User: The starting design is a minibinder against the bacterial ribosome maturation factor RimM. How does it sit?

Target: MSGLSQNTNNPLIIGRFGSVYGVKGWLKIHSYTRPSDNILLYAPWLLKLNDGWQEINIEESRTQGQKLFVKILGVNSPEKASEYVNCNIAINSEKLPKLKKDEYYWKDLVGLSVQNQSNLHLGAVSEIIETGANDVFVVKGSIRGNERILIPLIMDLYIKNIDLDNGVIHVDWIIEE

Starting design: HDTPGEQERVDAEMVQLLRQAVAAFRAGDRARFVAISNRFRALQTHESTKRVHKTVKDEDPGIPEAEIPEVMGEIFLAN

Predicted structure:
Amino acid sequence: MSGLSQNTNNPLIIGRFGSVYGVKGWLKIHSYTRPSDNILLYAPWLLKLNDGWQEINIEESRTQGQKLFVKILGVNSPEKASEYVNCNIAINSEKLPKLKKDEYYWKDLVGLSVQNQSNLHLGAVSEIIETGANDVFVVKGSIRGNERILIPLIMDLYIKNIDLDNGVIHVDWIIEE
Amino acid sequence: HDTPGEQERVDAEMVQLLRQAVAAFRAGDRARFVAISNRFRALQTHESTKRVHKTVKDEDPGIPEAEIPEVMGEIFLAN
Repeated sequence: MSGLSQNTNNPLIIGRFGSVYGVKGWLKIHSYTRPSDNILLYAPWLLKLNDGWQEINIEESRTQGQKLFVKILGVNSPEKASEYVNCNIAINSEKLPKLKKDEYYWKDLVGLSVQNQSNLHLGAVSEIIETGANDVFVVKGSIRGNERILIPLIMDLYIKNIDLDNGVIHVDWIIEE
Repeated sequence: HDTPGEQERVDAEMVQLLRQAVAAFRAGDRARFVAISNRFRALQTHESTKRVHKTVKDEDPGIPEAEIPEVMGEIFLAN
């Protein structure tokens, strides 16, 4: 595959830059990988800027509680950092290692059907809400009509298996009658 | 670095927070629920949350098994 940069399909979105932090060019990021800090293992990142995808190198990262912050190499002021706010973070799909069982991307999860351990269809994932701690699946279209079910994305507690090939998320979720 | 005793103390606090969250949820006390939820999220890990869920399931017969995950979903969304 010669010319990988030209022959790459749309890069895979794995996160997004948030607000500028401090005066030295740090930026908060929102990771769509699970665990959330796996996004750092896929550096260097691709960002879509005015004239296309550019490769970005991360100089340093830090966590503070559940928040993830990065320092982009060569970005040393809040003015330069502000140019990246709300930019999507992506990777070339050819660099993506084989996904581990507990590593998922948000775009792959929205729309999947959700079944509990009794094979009851609970609905489909309509959105994923980032909370800073655990993300939450919003499941709609359940047998309970328009009511939503909020399932925290915690593997081996509520989420038992994510089957991308069959488009089903298997959960341990009890519906009382 | 962290000792087993320190983790047991944190787990015990999280169990009490979950019990309090259930009570606040039932009472419709939104302000209390948000405060409890913020503290819970600040302490939680995936493993501690699993242990805490099992502890309340096993020790609190007055909390229906289905209510624990319902309240847990609301804890992570509270702000």

Reply: All structures and binding outcomes here are computed predictions, not laboratory measurements. The binder's fourth helix lays Met72, Phe76 and Leu77 across a largely hydrophobic surface, while its third helix follows the target loop from Ile154 to Tyr158. Binder residues Gln44 and His46 hydrogen-bond to target Asn134.

Mutations are always in the binder, and residues numbered above 100 are the target's. Each variant is compared with its parent, the best design so far.

User: Ala66, in the fourth helix, rests against Ile174 and Glu176. Does Ala66 to Ile make the binder less sticky?

Reply: Yes, it is predicted to be less sticky, with no reliable placement on the target. Isoleucine branches close to the backbone, which may fit poorly here.

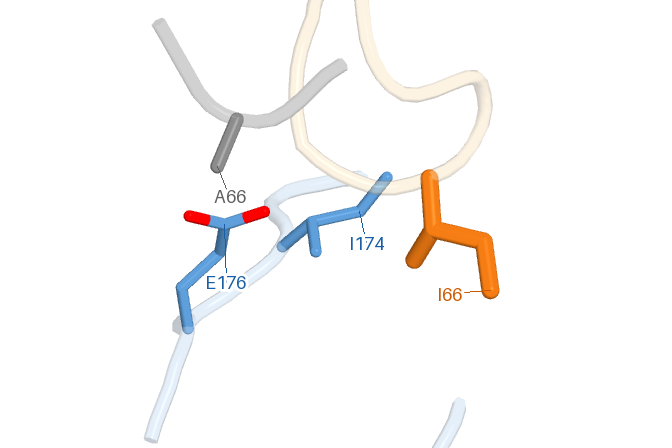
Ala66 to Ile overlaid on the parent's pose, with the old side chain gray, the new one orange, and target Ile174 and Glu176 blue. Each close-up shows one of several predicted models, with close polar atoms joined by dashes; the text counts only contacts that most of the models share.

User: Is Ala66 to Gln, beside those same residues, likely to strengthen binding?

Reply: No, it is predicted to be about neutral, so alanine stays. Glutamine keeps both contacts and hydrogen-bonds to Glu176, while binder Glu70 gains a salt bridge to Arg144. These polar links may only replace interactions with water.

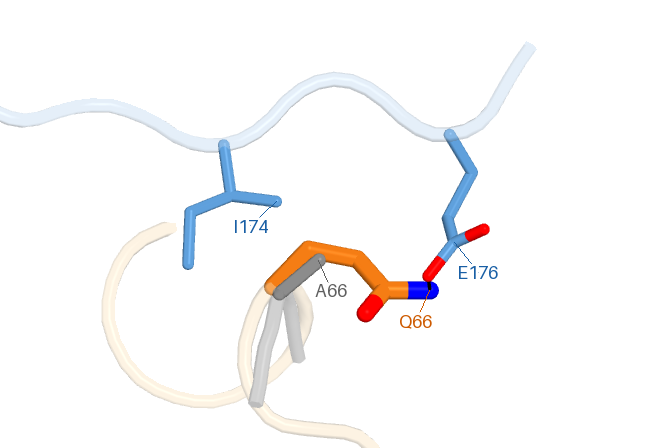
Ala66 to Gln beside target Ile174 and Glu176.

User: Loop residue Gln44 hydrogen-bonds to Asn134. How does Gln44 to Leu stack up against the parent?

Reply: Behind it in predicted binding, and its pose is uncertain. Leucine's side chain cannot form that hydrogen bond, which probably explains the loss.

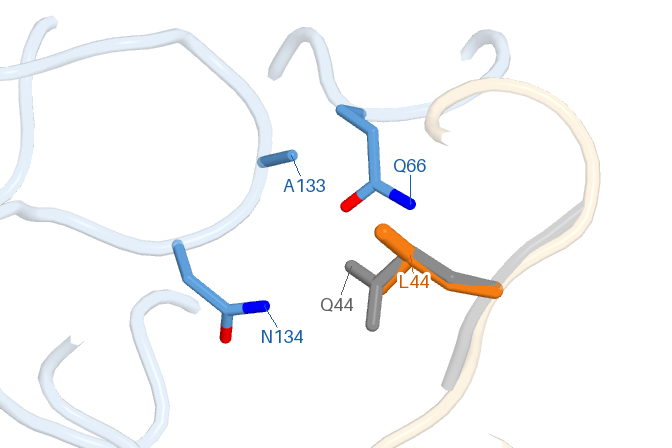
Gln44 to Leu overlaid on the parent's pose, near target Ala133 and Asn134.

User: Arg41 in the second helix touches Ala133. In the fourth, Pro69 meets Tyr158 and Trp173, and Phe76 covers Ala133, Asn134, Pro152 and Ile154. Does combining Arg41 to Ala, Pro69 to Ser and Phe76 to Trp reduce stickiness?

Reply: Yes, predicted binding weakens, and no clear pose emerges. Two side chains lose packing surface while tryptophan may crowd its site, but their effects cannot be separated.

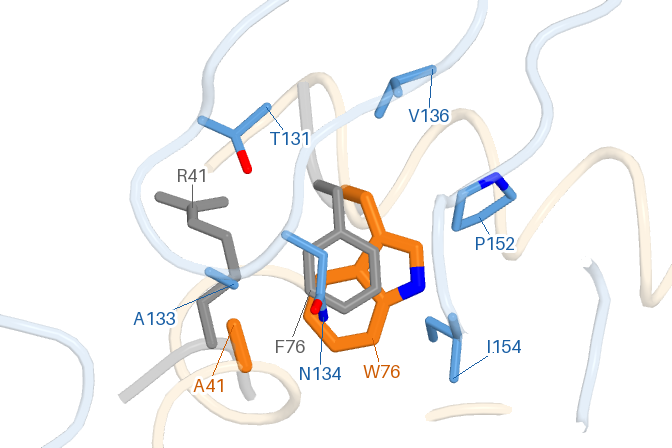
Phe76 to Trp and Arg41 to Ala, with target Ala133, Pro152 and Ile154.

User: His53, in the third helix, touches Leu157 and hydrogen-bonds to Tyr158. Is His53 to Met, with Arg41 to Leu and Phe76 to Gln, likely to strengthen binding?

Reply: No, the combination is expected to weaken it, and the placement is unresolved. Losing either the histidine's hydrogen bond or the phenylalanine's ring could contribute.

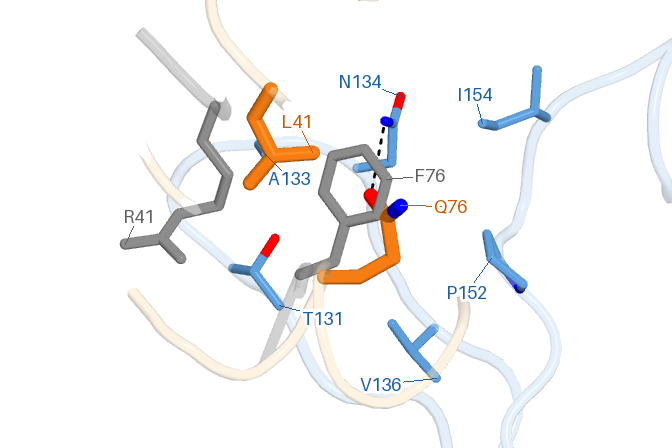
Phe76 to Gln and Arg41 to Leu, with target Ala133, Pro152 and Ile154.

User: His46, early in the third helix, hydrogen-bonds to Asn134 and leans on Ile154. How does His46 to Asp compare with the parent?

Reply: It is ahead in predicted binding and becomes the parent. Aspartate keeps both contacts, so they alone don't explain the gain. It may accept the hydrogen bond better, or its negative charge may stabilize the start of the helix.

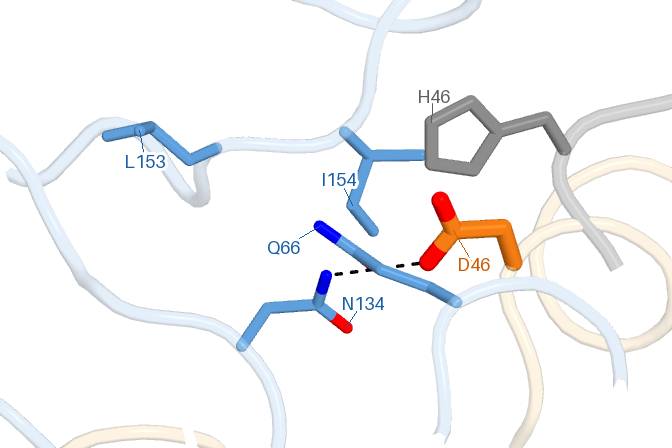
His46 to Asp beside target Asn134 and Ile154.

User: Lys50, in the same helix, hydrogen-bonds to the Met155 backbone and lies along Asp156 and Leu157. Does Lys50 to Glu loosen the binder's grip?

Reply: Yes, the predicted grip is far weaker, with no dependable pose. Glutamate cannot donate that hydrogen bond, and Asp156 probably repels it.

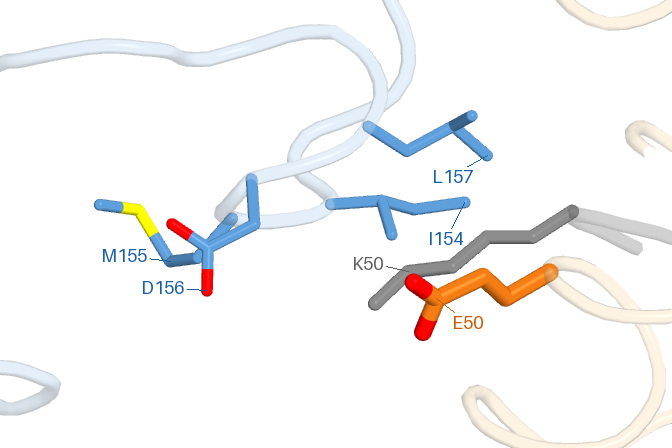
Lys50 to Glu near target Met155, Asp156 and Leu157.

User: Pro69 sits against Tyr158 and Trp173. Is Pro69 to Val likely to improve binding?

Reply: No, modelled binding weakens. Valine touches the same two aromatic residues, so the contacts offer no explanation.

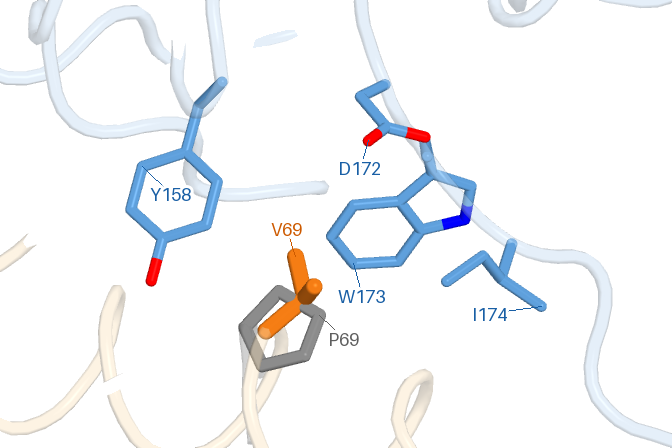
Pro69 to Val beside target Tyr158 and Trp173.

User: Gly73, in the fourth helix, just grazes Leu150 and Pro152. Where does Gly73 to Met stand against the parent?

Reply: Far behind in predicted binding, without a settled placement. The helix probably passes too close to the target here to accommodate a long side chain.

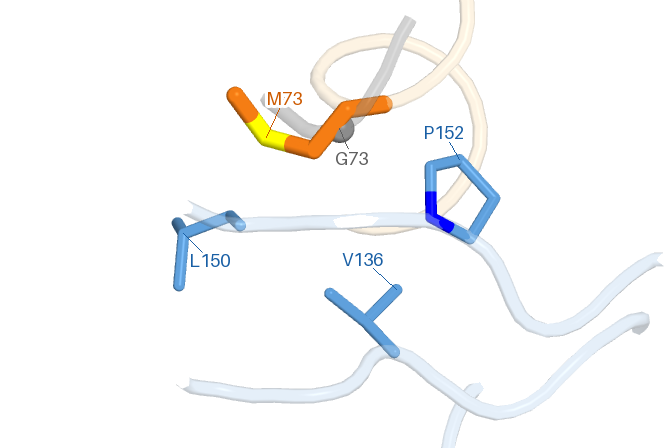
Gly73 to Met with target Val136, Leu150 and Pro152.

User: Ile68, also in that helix, only brushes Tyr158. Is the binder less sticky with Ile68 to Asp?

Reply: Yes, much less by prediction, and its pose is unclear. Such light contact hardly explains this. Isoleucine may instead support the binder's own fold in a way that charged aspartate cannot.

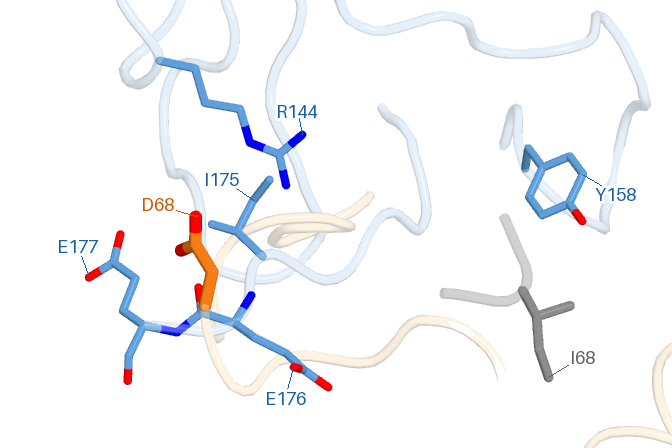
Ile68 to Asp overlaid on the parent's pose, near target Tyr158 and Glu176.

User: Gln44 bonds to Asn134, loop residue Pro64 skims Glu176, and Phe76 now contacts Asn134, Val136, Pro152 and Ile154. Should Gln44 to Met, Pro64 to Val and Phe76 to Glu together strengthen binding?

Reply: No, computed binding falls sharply, leaving no trustworthy pose. Burying a charge among hydrophobic residues and losing the glutamine's hydrogen bond are both plausible costs, though neither is isolated.

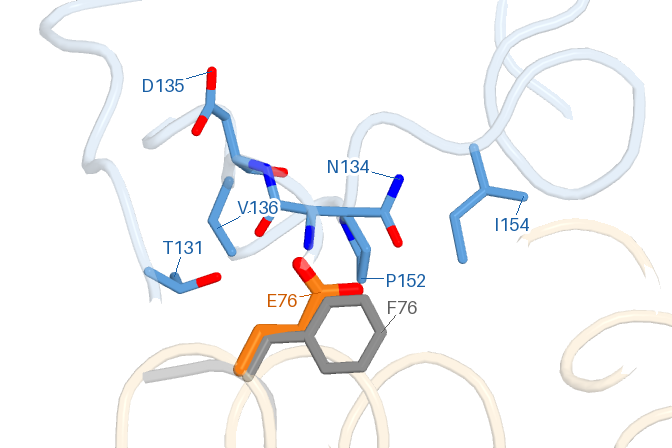
Phe76 to Glu overlaid on the parent's pose, near target Val136, Pro152 and Ile154.

User: Met72, in the fourth helix, presses against Tyr158. How does Met72 to Ser measure up?

Reply: It is predicted to trail the parent by a wide margin, with an uncertain placement. Small, polar serine probably leaves the tyrosine ring uncovered.

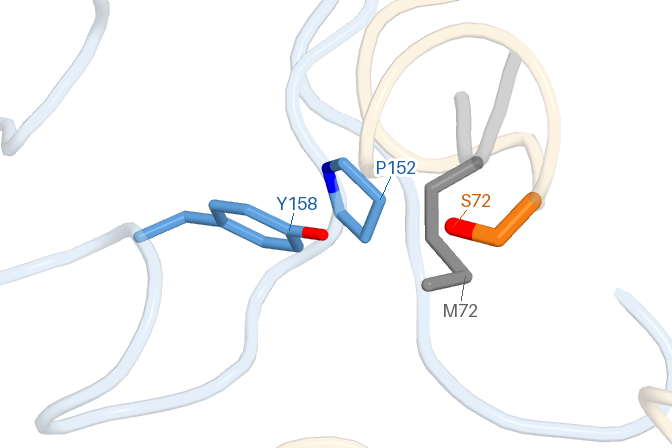
Met72 to Ser overlaid on the parent's pose, near target Pro152 and Tyr158.

User: Asp46 and Phe76 both contact Asn134 and Ile154, while Glu74 in the fourth helix scarcely reaches Leu150. Do Asp46 to Leu, Glu74 to Asp and Phe76 to Ile together reduce stickiness?

Reply: Yes, the predicted loss is large, and no convincing pose appears. The missing hydrogen bond at position 46 and the missing ring at 76 are likely suspects, but the blame cannot be assigned.

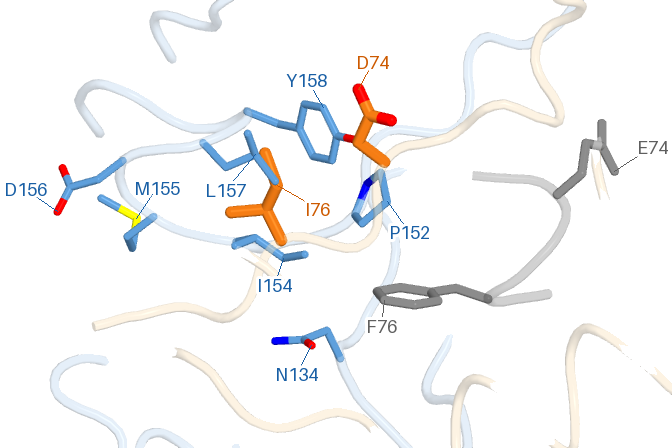
Phe76 to Ile and Glu74 to Asp overlaid on the parent's pose, with target Asn134, Pro152 and Ile154.

User: Leu77, late in the fourth helix, meets the strand residues Ile129, Val136 and Leu150. Is Leu77 to Val likely to tighten binding?

Reply: Yes, predicted binding is far stronger, and this variant becomes the parent. Valine touches the same three residues, so no new partner accounts for the gain. Its shorter hydrophobic side chain may let the helix settle more snugly against the strands.

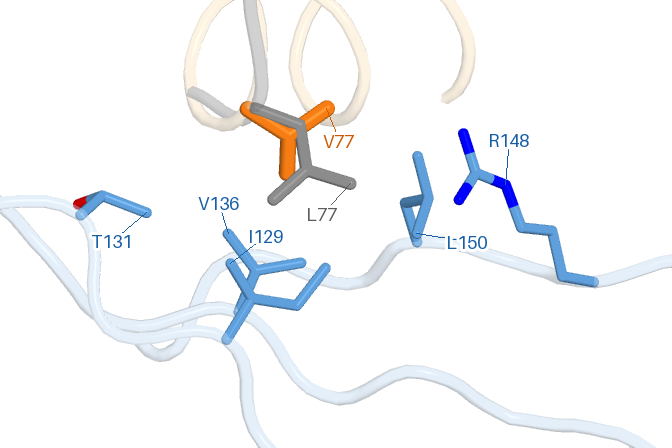
Leu77 to Val with target Ile129, Val136 and Leu150.

User: Loop residues Asp2 and Pro64 have no lasting target contact in this parent, and Pro69 still meets Tyr158 and Trp173. How does the combination of Asp2 to Arg, Pro64 to Ser and Pro69 to Gln stack up?

Reply: Ahead in predicted binding, so all three carry forward. Ser64 hydrogen-bonds to Glu176. Gln69 keeps both aromatic neighbors and adds hydrogen bonds to the backbone of Asp172 and Ile174, while Arg2 finds no regular partner. The new bonds plausibly help, though no single mutation can take the credit.

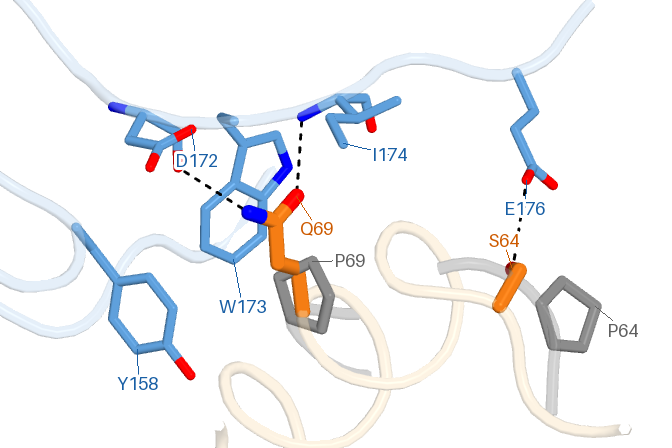
Pro69 to Gln and Pro64 to Ser, with target Asp172, Trp173, Ile174 and Glu176.

User: Asp46 bonds to Asn134, Ala66 touches Ile174 and Glu176, and Phe76 occupies the patch around Pro152. Do Asp46 to Ala, Ala66 to Gly and Phe76 to Trp together make the binder less sticky?

Reply: Yes, far less in the prediction. Ala46 loses the hydrogen bond and hardly reaches Ile154. Gly66 trades its packing for a backbone hydrogen bond to Glu176. Trp76 exchanges Ala133 for Thr131 and bonds to the Asn134 backbone. Apparently these new bonds do not offset the combined losses.

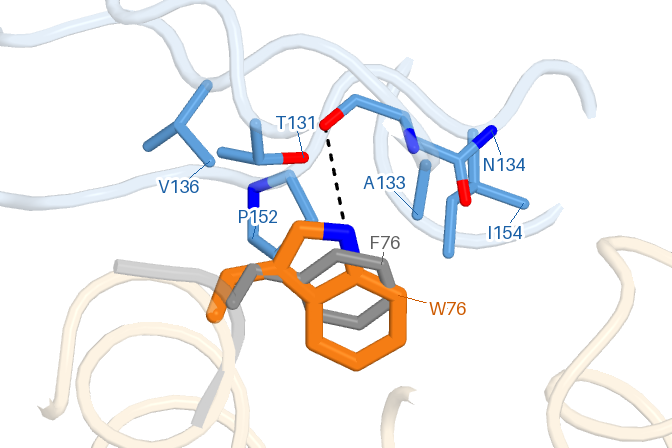
Phe76 to Trp with target Thr131, Asn134, Val136 and Pro152.

User: With Ala66 still against Ile174 and Glu176, is Ala66 to Leu likely to strengthen binding?

Reply: No, it is expected to be about neutral, and the parent stays. Leucine additionally reaches Ile175 and Glu177, with a backbone hydrogen bond to the latter. However, Ser64 loses its bond to Glu176, and Gln69 loses its Tyr158 contact and Asp172 bond. The changes seem to cancel.

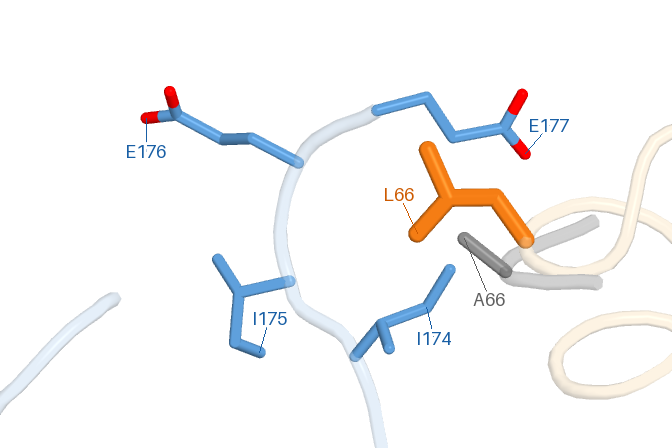
Ala66 to Leu beside target Ile174, Ile175, Glu176 and Glu177.

User: Arg41 now only grazes Ala133. How does Arg41 to Met compare with the parent?

Reply: Roughly level in predicted binding, so arginine stays. Methionine touches Ala133 just as lightly, and Phe76 loses its contact with that residue. The charge at position 41 seems to matter little.

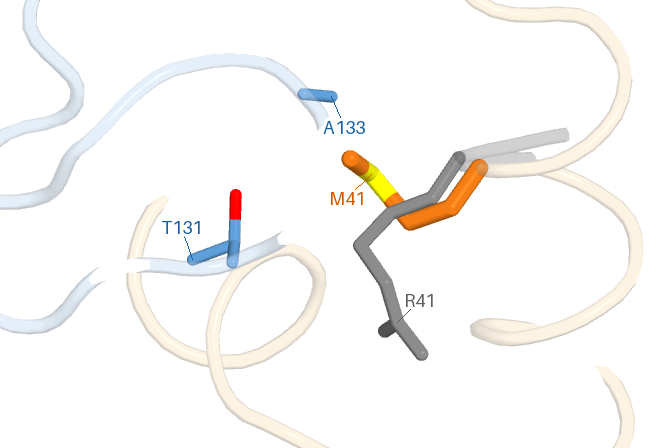
Arg41 to Met near target Thr131 and Ala133.

User: Which design is best overall?

Reply: The one carrying Asp2 to Arg, His46 to Asp, Pro64 to Ser, Pro69 to Gln and Leu77 to Val. It is predicted to bind far better than the start, with a confidently modelled interface.

Final design: HRTPGEQERVDAEMVQLLRQAVAAFRAGDRARFVAISNRFRALQTDESTKRVHKTVKDEDPGISEAEIQEVMGEIFVAN

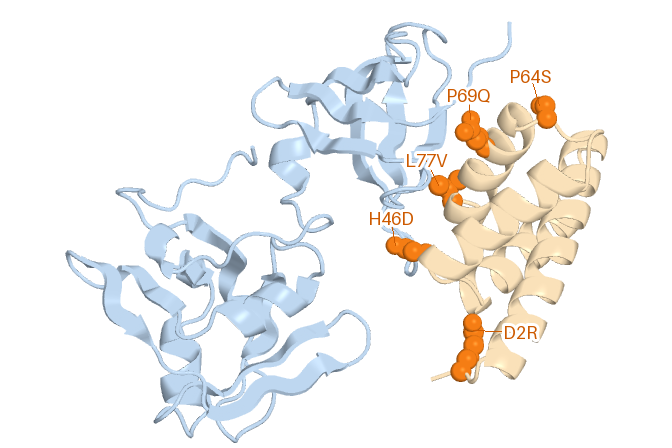
The final complex, with the target pale blue, the binder pale orange, and side chains that differ from the start as orange spheres.

User: What does this target want from a binder?

Reply: The predictions favor a closely fitted hydrophobic face on the fourth helix: compact Val77 against Ile129, Val136 and Leu150, the Phe76 ring over Pro152 and Ile154, Met72 on Tyr158, and tiny Gly73 between them.

Around that face, they favor specific polar partners: Gln44 and Asp46 for Asn134, and Lys50 for the Met155 backbone. His53 bonds to Tyr158, and Ser64 and Gln69 engage the loop from Asp172 to Glu176, although the support for these three comes from combined mutations. Position 41 accepts arginine or methionine, and position 66 accepts alanine, glutamine or leucine but fares worse with isoleucine.

The predictions argue against a negative charge at 50 or 68, bulk at 73, a small polar residue at 72, and removing the hydrogen bond at 44. Every variant replacing Phe76 also falls behind, always alongside other mutations, so keeping that ring is the safer choice.